# Interface substitutions in a nanobody directed at a Streptomyces SH3 domain-containing protein

The surface that the nanobody covers on this Streptomyces SH3 domain-containing protein combines a pair of loop valines, aromatic side chains presented by strands, and two aspartates. It offers both nonpolar contact and negative charge. Every structure and every statement about binding here comes from computation, with no experimental measurement behind it.

Target sequence: MKLKKALVSITATTAALGGFTIGGATPASAAGYGCGSVGRNISDAVHKVVVGDMLNGPSASCRQTRSVASGTTFYAWCGVYNKHGNLWVYGRTSDDSTGWIYSQDLTKESGSVKIC

Starting nanobody: EVQLLESGGGEVQPGGSLRLSCAASGFTVSSYIMSWYRQAPGKQREWVSIITSDGTTNYAESVKGRFTISRDNAKNTLYLQMSSLRAEDTAVYYCARRPSRREVSLSPERLYVWGQGTLVTVKP

Co-folded model of the target and the binder:
Amino acid sequence: MKLKKALVSITATTAALGGFTIGGATPASAAGYGCGSVGRNISDAVHKVVVGDMLNGPSASCRQTRSVASGTTFYAWCGVYNKHGNLWVYGRTSDDSTGWIYSQDLTKESGSVKIC
Amino acid sequence: EVQLLESGGGEVQPGGSLRLSCAASGFTVSSYIMSWYRQAPGKQREWVSIITSDGTTNYAESVKGRFTISRDNAKNTLYLQMSSLRAEDTAVYYCARRPSRREVSLSPERLYVWGQGTLVTVKP
């Protein structure tokens, strides 16, 4: 699960981003995804929205396109670690709105999210 | 510097009530989105309730009608009033602070702040 216990810092996420992007394996994961980007439907994960700030890209500086109610089902299609090491998830709400939500604003119901 | 301290957990009979408190220091509770989560033994942490900075509240379906989130701005404290408690409500309860939009604009990291938790046990 992406939520960590209160005693564990998020600093470990930086290592995962750097270590996973070997030899251009995921250059598109960070470099190809800015504000206005769309992800890919490659995962079968189901999440629940806790905070529904849906943005047009995988960064808090991107524009919020929608406010999704807490408790809404979010079909999580793929994720991107941005340049700050923060995991953002692209997917679709049950009402067919698509966009990016910060991973800690979601809670996992089932499945796993692949990197975009 | 920023800290959350939960209290008010304990043992209770089915159908009983408890009020959990989350004392905050180092920030103003009303300026942040605040949430309660819980984690039962052997299960993933799950969301329970949320209160936004403007006071809008929402609840997980499993607790709707039984739990009430609130805050006391003078005491800088978040509360979870739990009633009609059931055995499945047994868990460690955590409060959490979502980072503000302004903090994210000033910092590249978007990190929740968590308390250490308070145990609620509903006796069989």

Residues are numbered sequentially along each chain, without an antibody numbering scheme. In the starting model, binder Ile33, Trp47 and Ile50 cover target Val50 and Val51, with binder Asn58 nearby at target Ser70. The binder's third complementarity-determining region (CDR3) reaches target Asp53, Ala60, His84, Tyr102, Gln104 and Asp105. Each round modifies the baseline, meaning the best design so far, and is judged against it. All substitutions are in the binder.

## Round 1: p.Ser35Thr/p.Ile50Tyr

The pair p.Ser35Thr/p.Ile50Tyr is predicted to be strongly damaging. In the baseline, CDR1 Ser35 has no persistent target contact, while CDR2 Ile50 rests against target Val50. The variant cannot be placed reliably on the target. A tyrosine ring may be too bulky beside the valine, although this round does not separate the two substitutions.

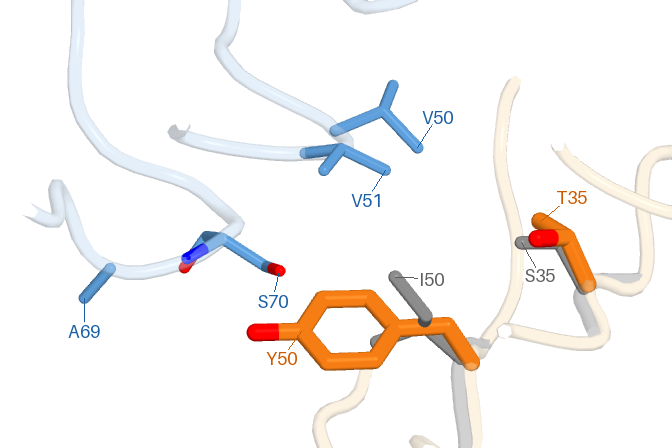
Close-up of p.Ser35Thr/p.Ile50Tyr overlaid on the baseline pose, with old side chains gray, new ones orange, and target Val50, Val51, Ala69 and Ser70 blue. Here and below, any dashes link polar atoms that lie close in one sampled model; the text follows the consensus of the predictions, so the two can differ.

## Round 2: p.Asn58Asp/p.Pro108Ala

A damaging effect is predicted for p.Asn58Asp/p.Pro108Ala. CDR2 Asn58 lies against target Ser70 and hydrogen-bonds to its backbone, and CDR3 Pro108 contacts target His84. The variant has no dependable pose. Aspartate lacks the amide's hydrogen-bond donor and alanine lacks proline's rigid ring, so either loss could contribute.

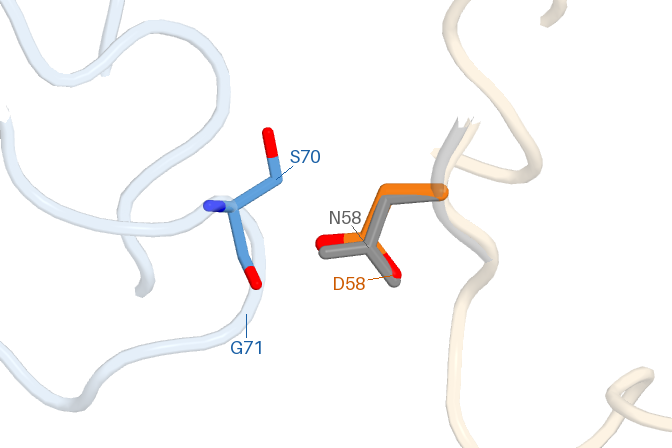
The p.Asn58Asp site, overlaid on the baseline pose, with target Ser70 and Gly71.

## Round 3: p.Arg98Tyr/p.Tyr112Ile

In CDR3, p.Arg98Tyr/p.Tyr112Ile is predicted to be severely damaging. Binder Arg98 forms salt bridges with target Asp53 and Asp105 and touches Val51, while binder Tyr112 hydrogen-bonds to target Gln104 and Asp105. No reliable complex emerges for the variant. Removing both the positive charge and the hydroxyl at 112 plausibly leaves the acidic patch without suitable partners.

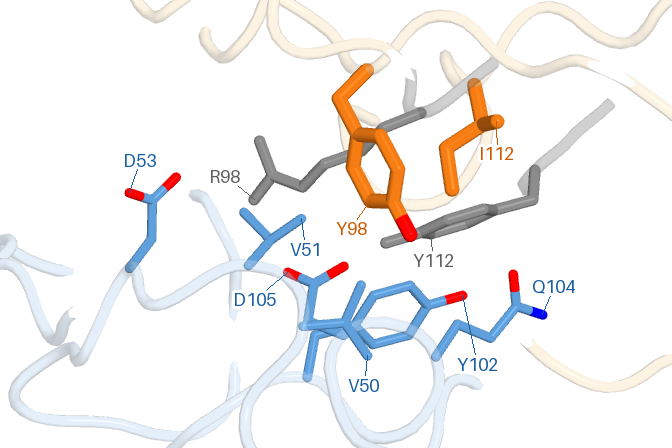
The p.Arg98Tyr/p.Tyr112Ile sites with target Val50, Val51, Asp53, Tyr102, Gln104 and Asp105.

## Round 4: p.Arg110Phe/p.Leu111Ile

The adjacent CDR3 substitutions p.Arg110Phe/p.Leu111Ile are predicted to be advantageous, and both enter the baseline. Binder Phe110 gives up arginine's salt bridge to target Asp105, keeps the side-chain contact and backbone hydrogen bond with target Tyr102, and adds a bond from its backbone to target Asn86. Binder Leu111 only grazes the target, and Ile111 makes no lasting contact.

The pose shifts, bringing binder Tyr94 and Trp114 against target Leu17. A phenyl ring may suit the aromatic surface around target Tyr102, but the gain belongs to the pair.

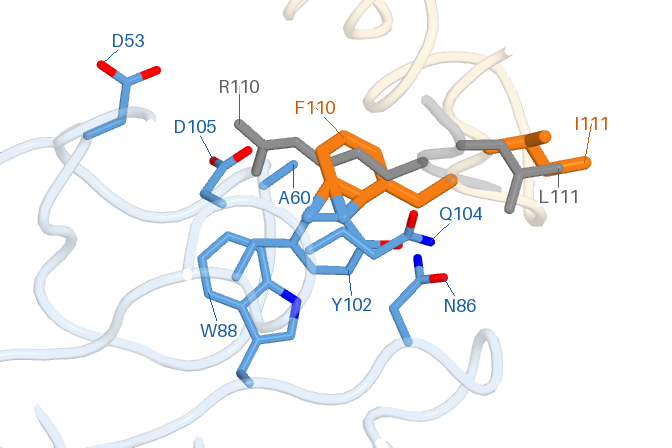
The p.Arg110Phe/p.Leu111Ile sites with target Asp53, Ala60, Asn86, Trp88, Tyr102, Gln104 and Asp105.

## Round 5: p.Arg98Gln/p.Phe110Tyr

Against the new baseline, p.Arg98Gln/p.Phe110Tyr is predicted to be strongly damaging. The variant's placement is uncertain. Neutral glutamine cannot reproduce the salt bridges from binder Arg98 to target Asp53 and Asp105, and tyrosine adds a hydroxyl to the ring that meets target Tyr102. Lost charge would explain both this result and round 3, though neither isolates it.

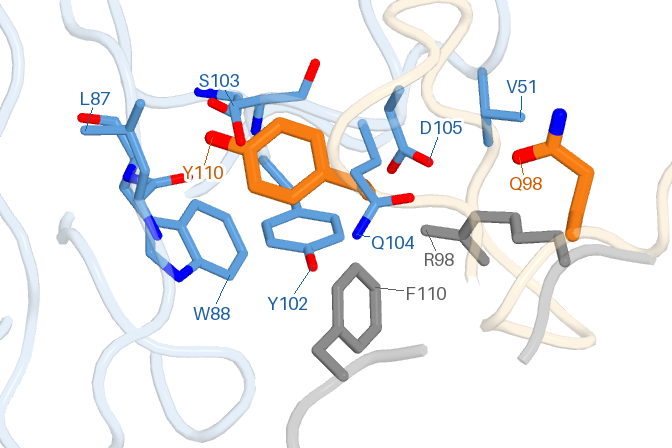
The p.Arg98Gln/p.Phe110Tyr sites, overlaid on the baseline pose, with target Val51, Leu87, Trp88, Ile101, Tyr102, Ser103, Gln104 and Asp105.

## Round 6: p.Tyr112Phe

On its own, p.Tyr112Phe is predicted to be tolerated, ranking about level with the baseline, which is retained. Binder Tyr112 lies against target Tyr102 and Gln104 and hydrogen-bonds to Asp105 and the Gln104 backbone. Phe112 has no consistent contact, and the nanobody adopts a different pose. The contacts do not explain why the ranking holds.

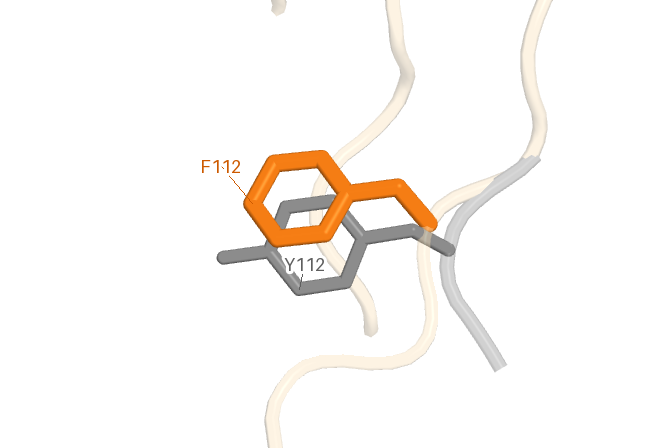
The p.Tyr112Phe site, with the baseline binder overlaid on the new pose and no target residue near enough to draw.

## Round 7: p.Ser35Thr/p.Phe110Leu

The combination p.Ser35Thr/p.Phe110Leu is predicted to be tolerated, with no clear gain, and is not carried forward. Binder Thr35 brushes target Val50, where serine has no regular contact. Binder Leu110 touches target Trp88 and Tyr102 and keeps the backbone bond to Tyr102, but not that to Asn86. Binder Tyr94 loses target Leu17. An aliphatic side chain thus appears able to stand in for the ring at 110, at least in this pairing.

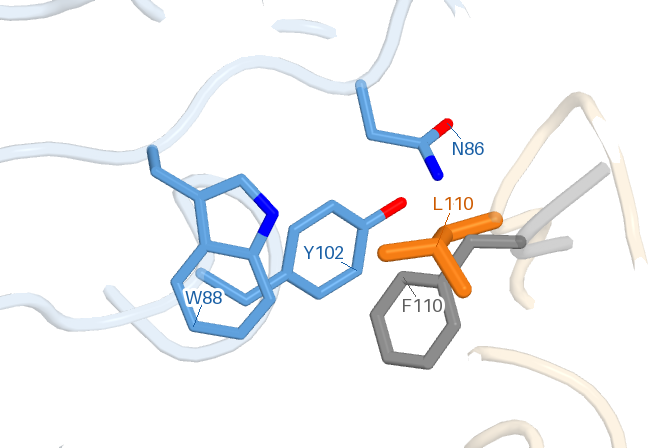
The p.Phe110Leu site with target Asn86, Trp88 and Tyr102.

## Round 8: p.Arg101Tyr/p.Val104Ile

Together, the CDR3 substitutions p.Arg101Tyr/p.Val104Ile are predicted to be damaging. Binder Arg101 hydrogen-bonds to target Gln64 and the Ala60 backbone, whereas Tyr101 contacts and hydrogen-bonds to target Asp53. Binder Ile104 keeps valine's contact with target Ala60 and adds target Tyr102. The pose moves, and binder Tyr94 and Trp114 both leave target Leu17. The new contacts apparently do not make up for those lost.

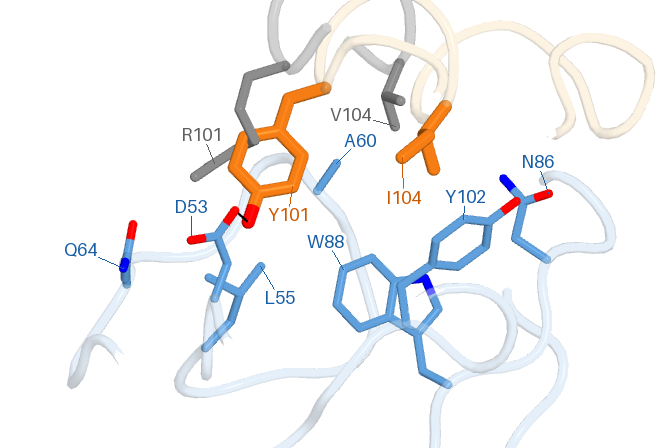
The p.Arg101Tyr/p.Val104Ile sites with target Asp53, Leu55, Ala60, Gln64, Asn86, Trp88 and Tyr102.

## Round 9: p.Asn58Leu

The single substitution p.Asn58Leu is predicted to be severely damaging. Binder Asn58 contacts target Ser70 and bonds to its backbone, while Leu58 finds no stable partner in a different pose. The two side chains are similar in size, which suggests that polarity matters here.

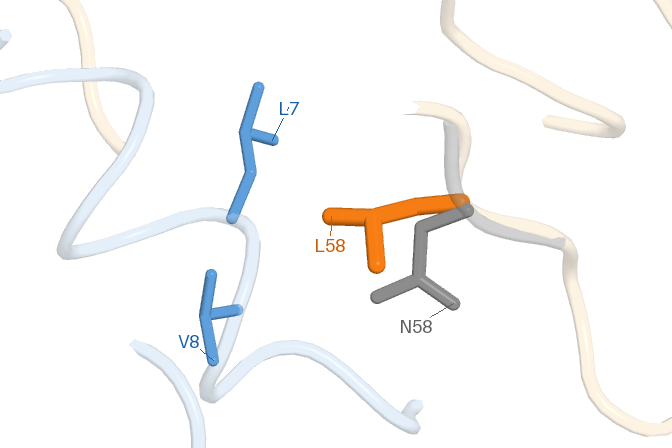
The p.Asn58Leu site, with the baseline binder overlaid on the new pose, and target Leu7 and Val8.

## Round 10: p.Arg101Lys/p.Phe110Met

The prediction for p.Arg101Lys/p.Phe110Met is strongly damaging. No trustworthy pose is obtained. Lysine keeps the charge of binder Arg101 but lacks the branched guanidinium group suited to bridging target Ala60 and Gln64. Methionine replaces the flat ring beside target Tyr102 with a flexible chain. Either change could be responsible.

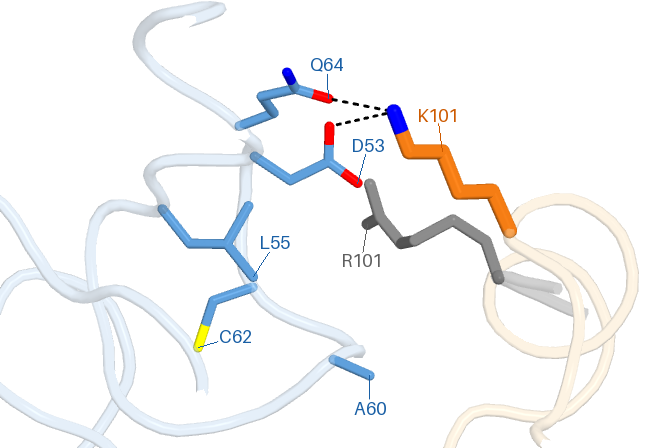
The p.Arg101Lys site with target Asp53, Leu55, Ala60, Cys62 and Gln64.

## Round 11: p.Asn58Val/p.Tyr112Phe

Combined, p.Asn58Val/p.Tyr112Phe are predicted to be highly damaging. The variant lacks the side-chain groups that hydrogen-bond to target Ser70, Gln104 and Asp105, and its position is unresolved. Because p.Tyr112Phe alone is tolerated, valine at 58 is the likelier cause, consistent with round 9, although the two losses may compound.

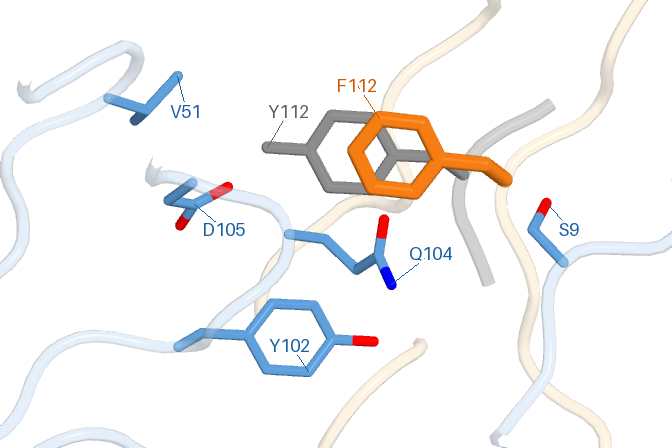
The p.Tyr112Phe site with target Ser9, Val51, Tyr102, Gln104 and Asp105.

## Round 12: p.Ile50Tyr

Tested alone, p.Ile50Tyr is predicted to be strongly damaging. Binder Ile50 sits against target Val50, and with tyrosine there the model settles on no reliable complex. The larger, more polar side chain probably fits this spot poorly, which could also account for round 1.

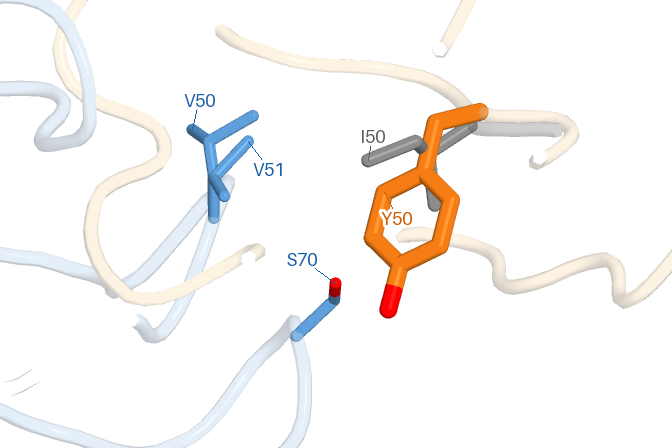
The p.Ile50Tyr site, overlaid on the baseline pose, with target Val50, Val51 and Ser70.

## Round 13: p.Ser35Asp/p.Arg101Ser

A severely damaging effect is predicted for p.Ser35Asp/p.Arg101Ser. The variant cannot be positioned with confidence. Serine is probably too short to keep the bonds from binder Arg101 to target Ala60 and Gln64, and aspartate at 35 would put a charge near nonpolar target Val50. Both changes also make the binder more negative opposite an acidic site.

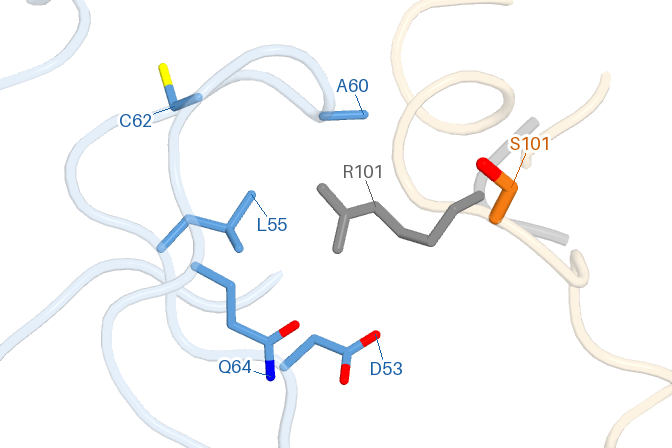
The p.Arg101Ser site, overlaid on the baseline pose, with target Asp53, Leu55, Ala60, Cys62 and Gln64.

## Round 14: p.Tyr112Leu

The substitution p.Tyr112Leu is predicted to be damaging. Binder Leu112 retains none of tyrosine's contacts with target Tyr102, Gln104 and Asp105. In the shifted pose, binder Arg101 gains target Leu55 and the Cys62 backbone, while binder Tyr94 and Trp114 lose target Leu17. Comparison with round 6 suggests that the ring matters more than its hydroxyl, though the differing poses weaken that inference.

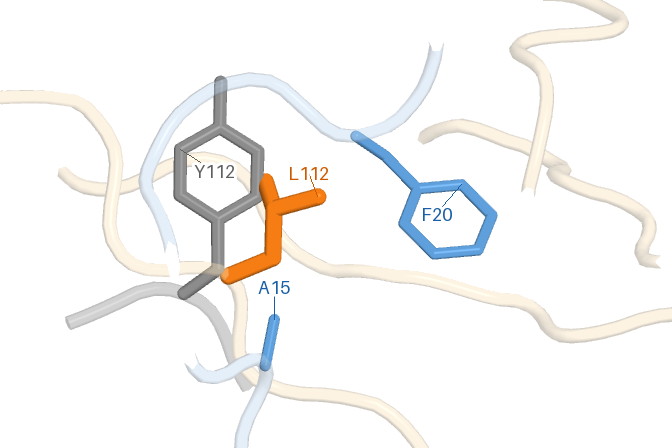
The p.Tyr112Leu site, with the baseline binder overlaid on the new pose, and target Ala15 and Phe20.

## Round 15: p.Ser35Ile

In CDR1, p.Ser35Ile is predicted to be strongly advantageous and joins the baseline. Where serine makes no sustained contact, binder Ile35 presses against target Val50. Binder Phe110 also gains target Trp88, while binder Pro108 and Trp114 lose target His84 and Leu17, respectively. Isoleucine probably fills nonpolar space that serine leaves open and threonine only begins to occupy.

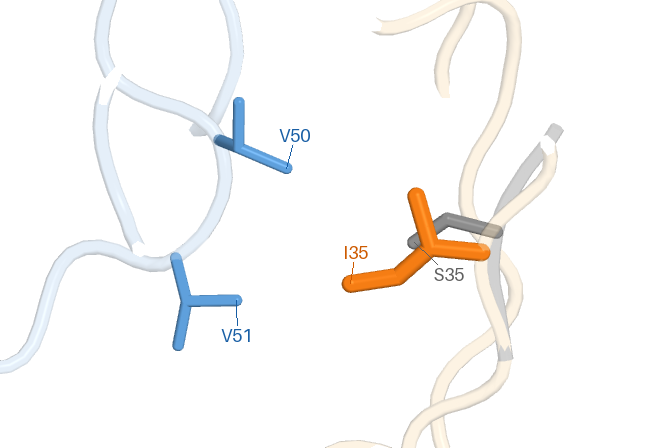
The p.Ser35Ile site with target Val50 and Val51.

## Round 16: p.Tyr32Asp/p.Ile111Leu

The pair p.Tyr32Asp/p.Ile111Leu is predicted to be advantageous and is kept, restoring the starting leucine. Neither CDR1 position 32 nor CDR3 position 111 holds a target contact before or after. Elsewhere, binder Tyr37 comes against target Val50 and binder Arg101 against target Gln64, while binder Asn58 loses its hydrogen bond to target Ser70. The benefit appears indirect, and the contacts do not reveal which substitution supplies it.

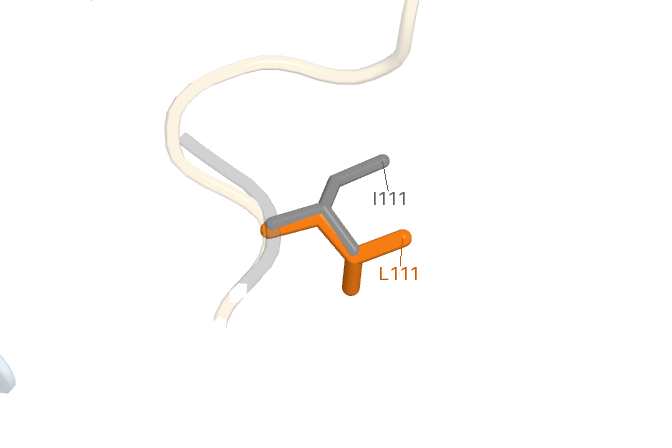
The p.Ile111Leu site, with no target residue near enough to draw.

## The design carrying p.Tyr32Asp/p.Ser35Ile/p.Arg110Phe

The best design overall differs from the start by p.Tyr32Asp/p.Ser35Ile/p.Arg110Phe. It ranks far above the start in the predictions, and its interface is modelled with confidence.

Final nanobody: EVQLLESGGGEVQPGGSLRLSCAASGFTVSSDIMIWYRQAPGKQREWVSIITSDGTTNYAESVKGRFTISRDNAKNTLYLQMSSLRAEDTAVYYCARRPSRREVSLSPEFLYVWGQGTLVTVKP

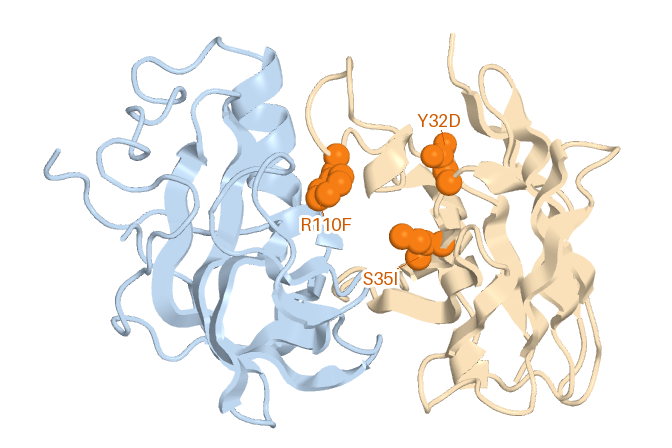
The whole final complex, with the target pale blue, the binder pale orange, and side chains that differ from the start as orange spheres.

## What this target asks of a binder

Around target Val50 and Val51, the predictions favor a close nonpolar cover, supplied in the final model by binder Ile33, Ile35, Tyr37 and Trp47. Isoleucine at 35 gives the clearest gain from one substitution. Tyrosine at binder position 50 is disfavored. Beside target Ser70, binder Asn58 is preferred to leucine and probably to valine or aspartate, although its hydrogen bond is absent from the final model and so cannot be the whole reason.

On the acidic and polar surface, the predictions favor binder Arg98 paired with target Asp53 and Asp105, and binder Arg101 bonded to target Gln64 and the Ala60 and Cys62 backbones. Every variant replacing either arginine ranks lower, though each carries a second substitution. Binder Glu109, never varied, hydrogen-bonds to target Ser59, Asn82, Asn86, Trp88 and the Ala60 backbone in the final model.

At target Trp88 and Tyr102, the predictions favor phenylalanine at binder position 110, with leucine a possible alternative. An aromatic residue is preferred at binder position 112, where tyrosine maintains the contacts with target Tyr102, Gln104 and Asp105. The changes to avoid, on these predictions, are a bulky ring at 50, an aliphatic side chain at 58 or 112, and removal of Arg98 or Arg101.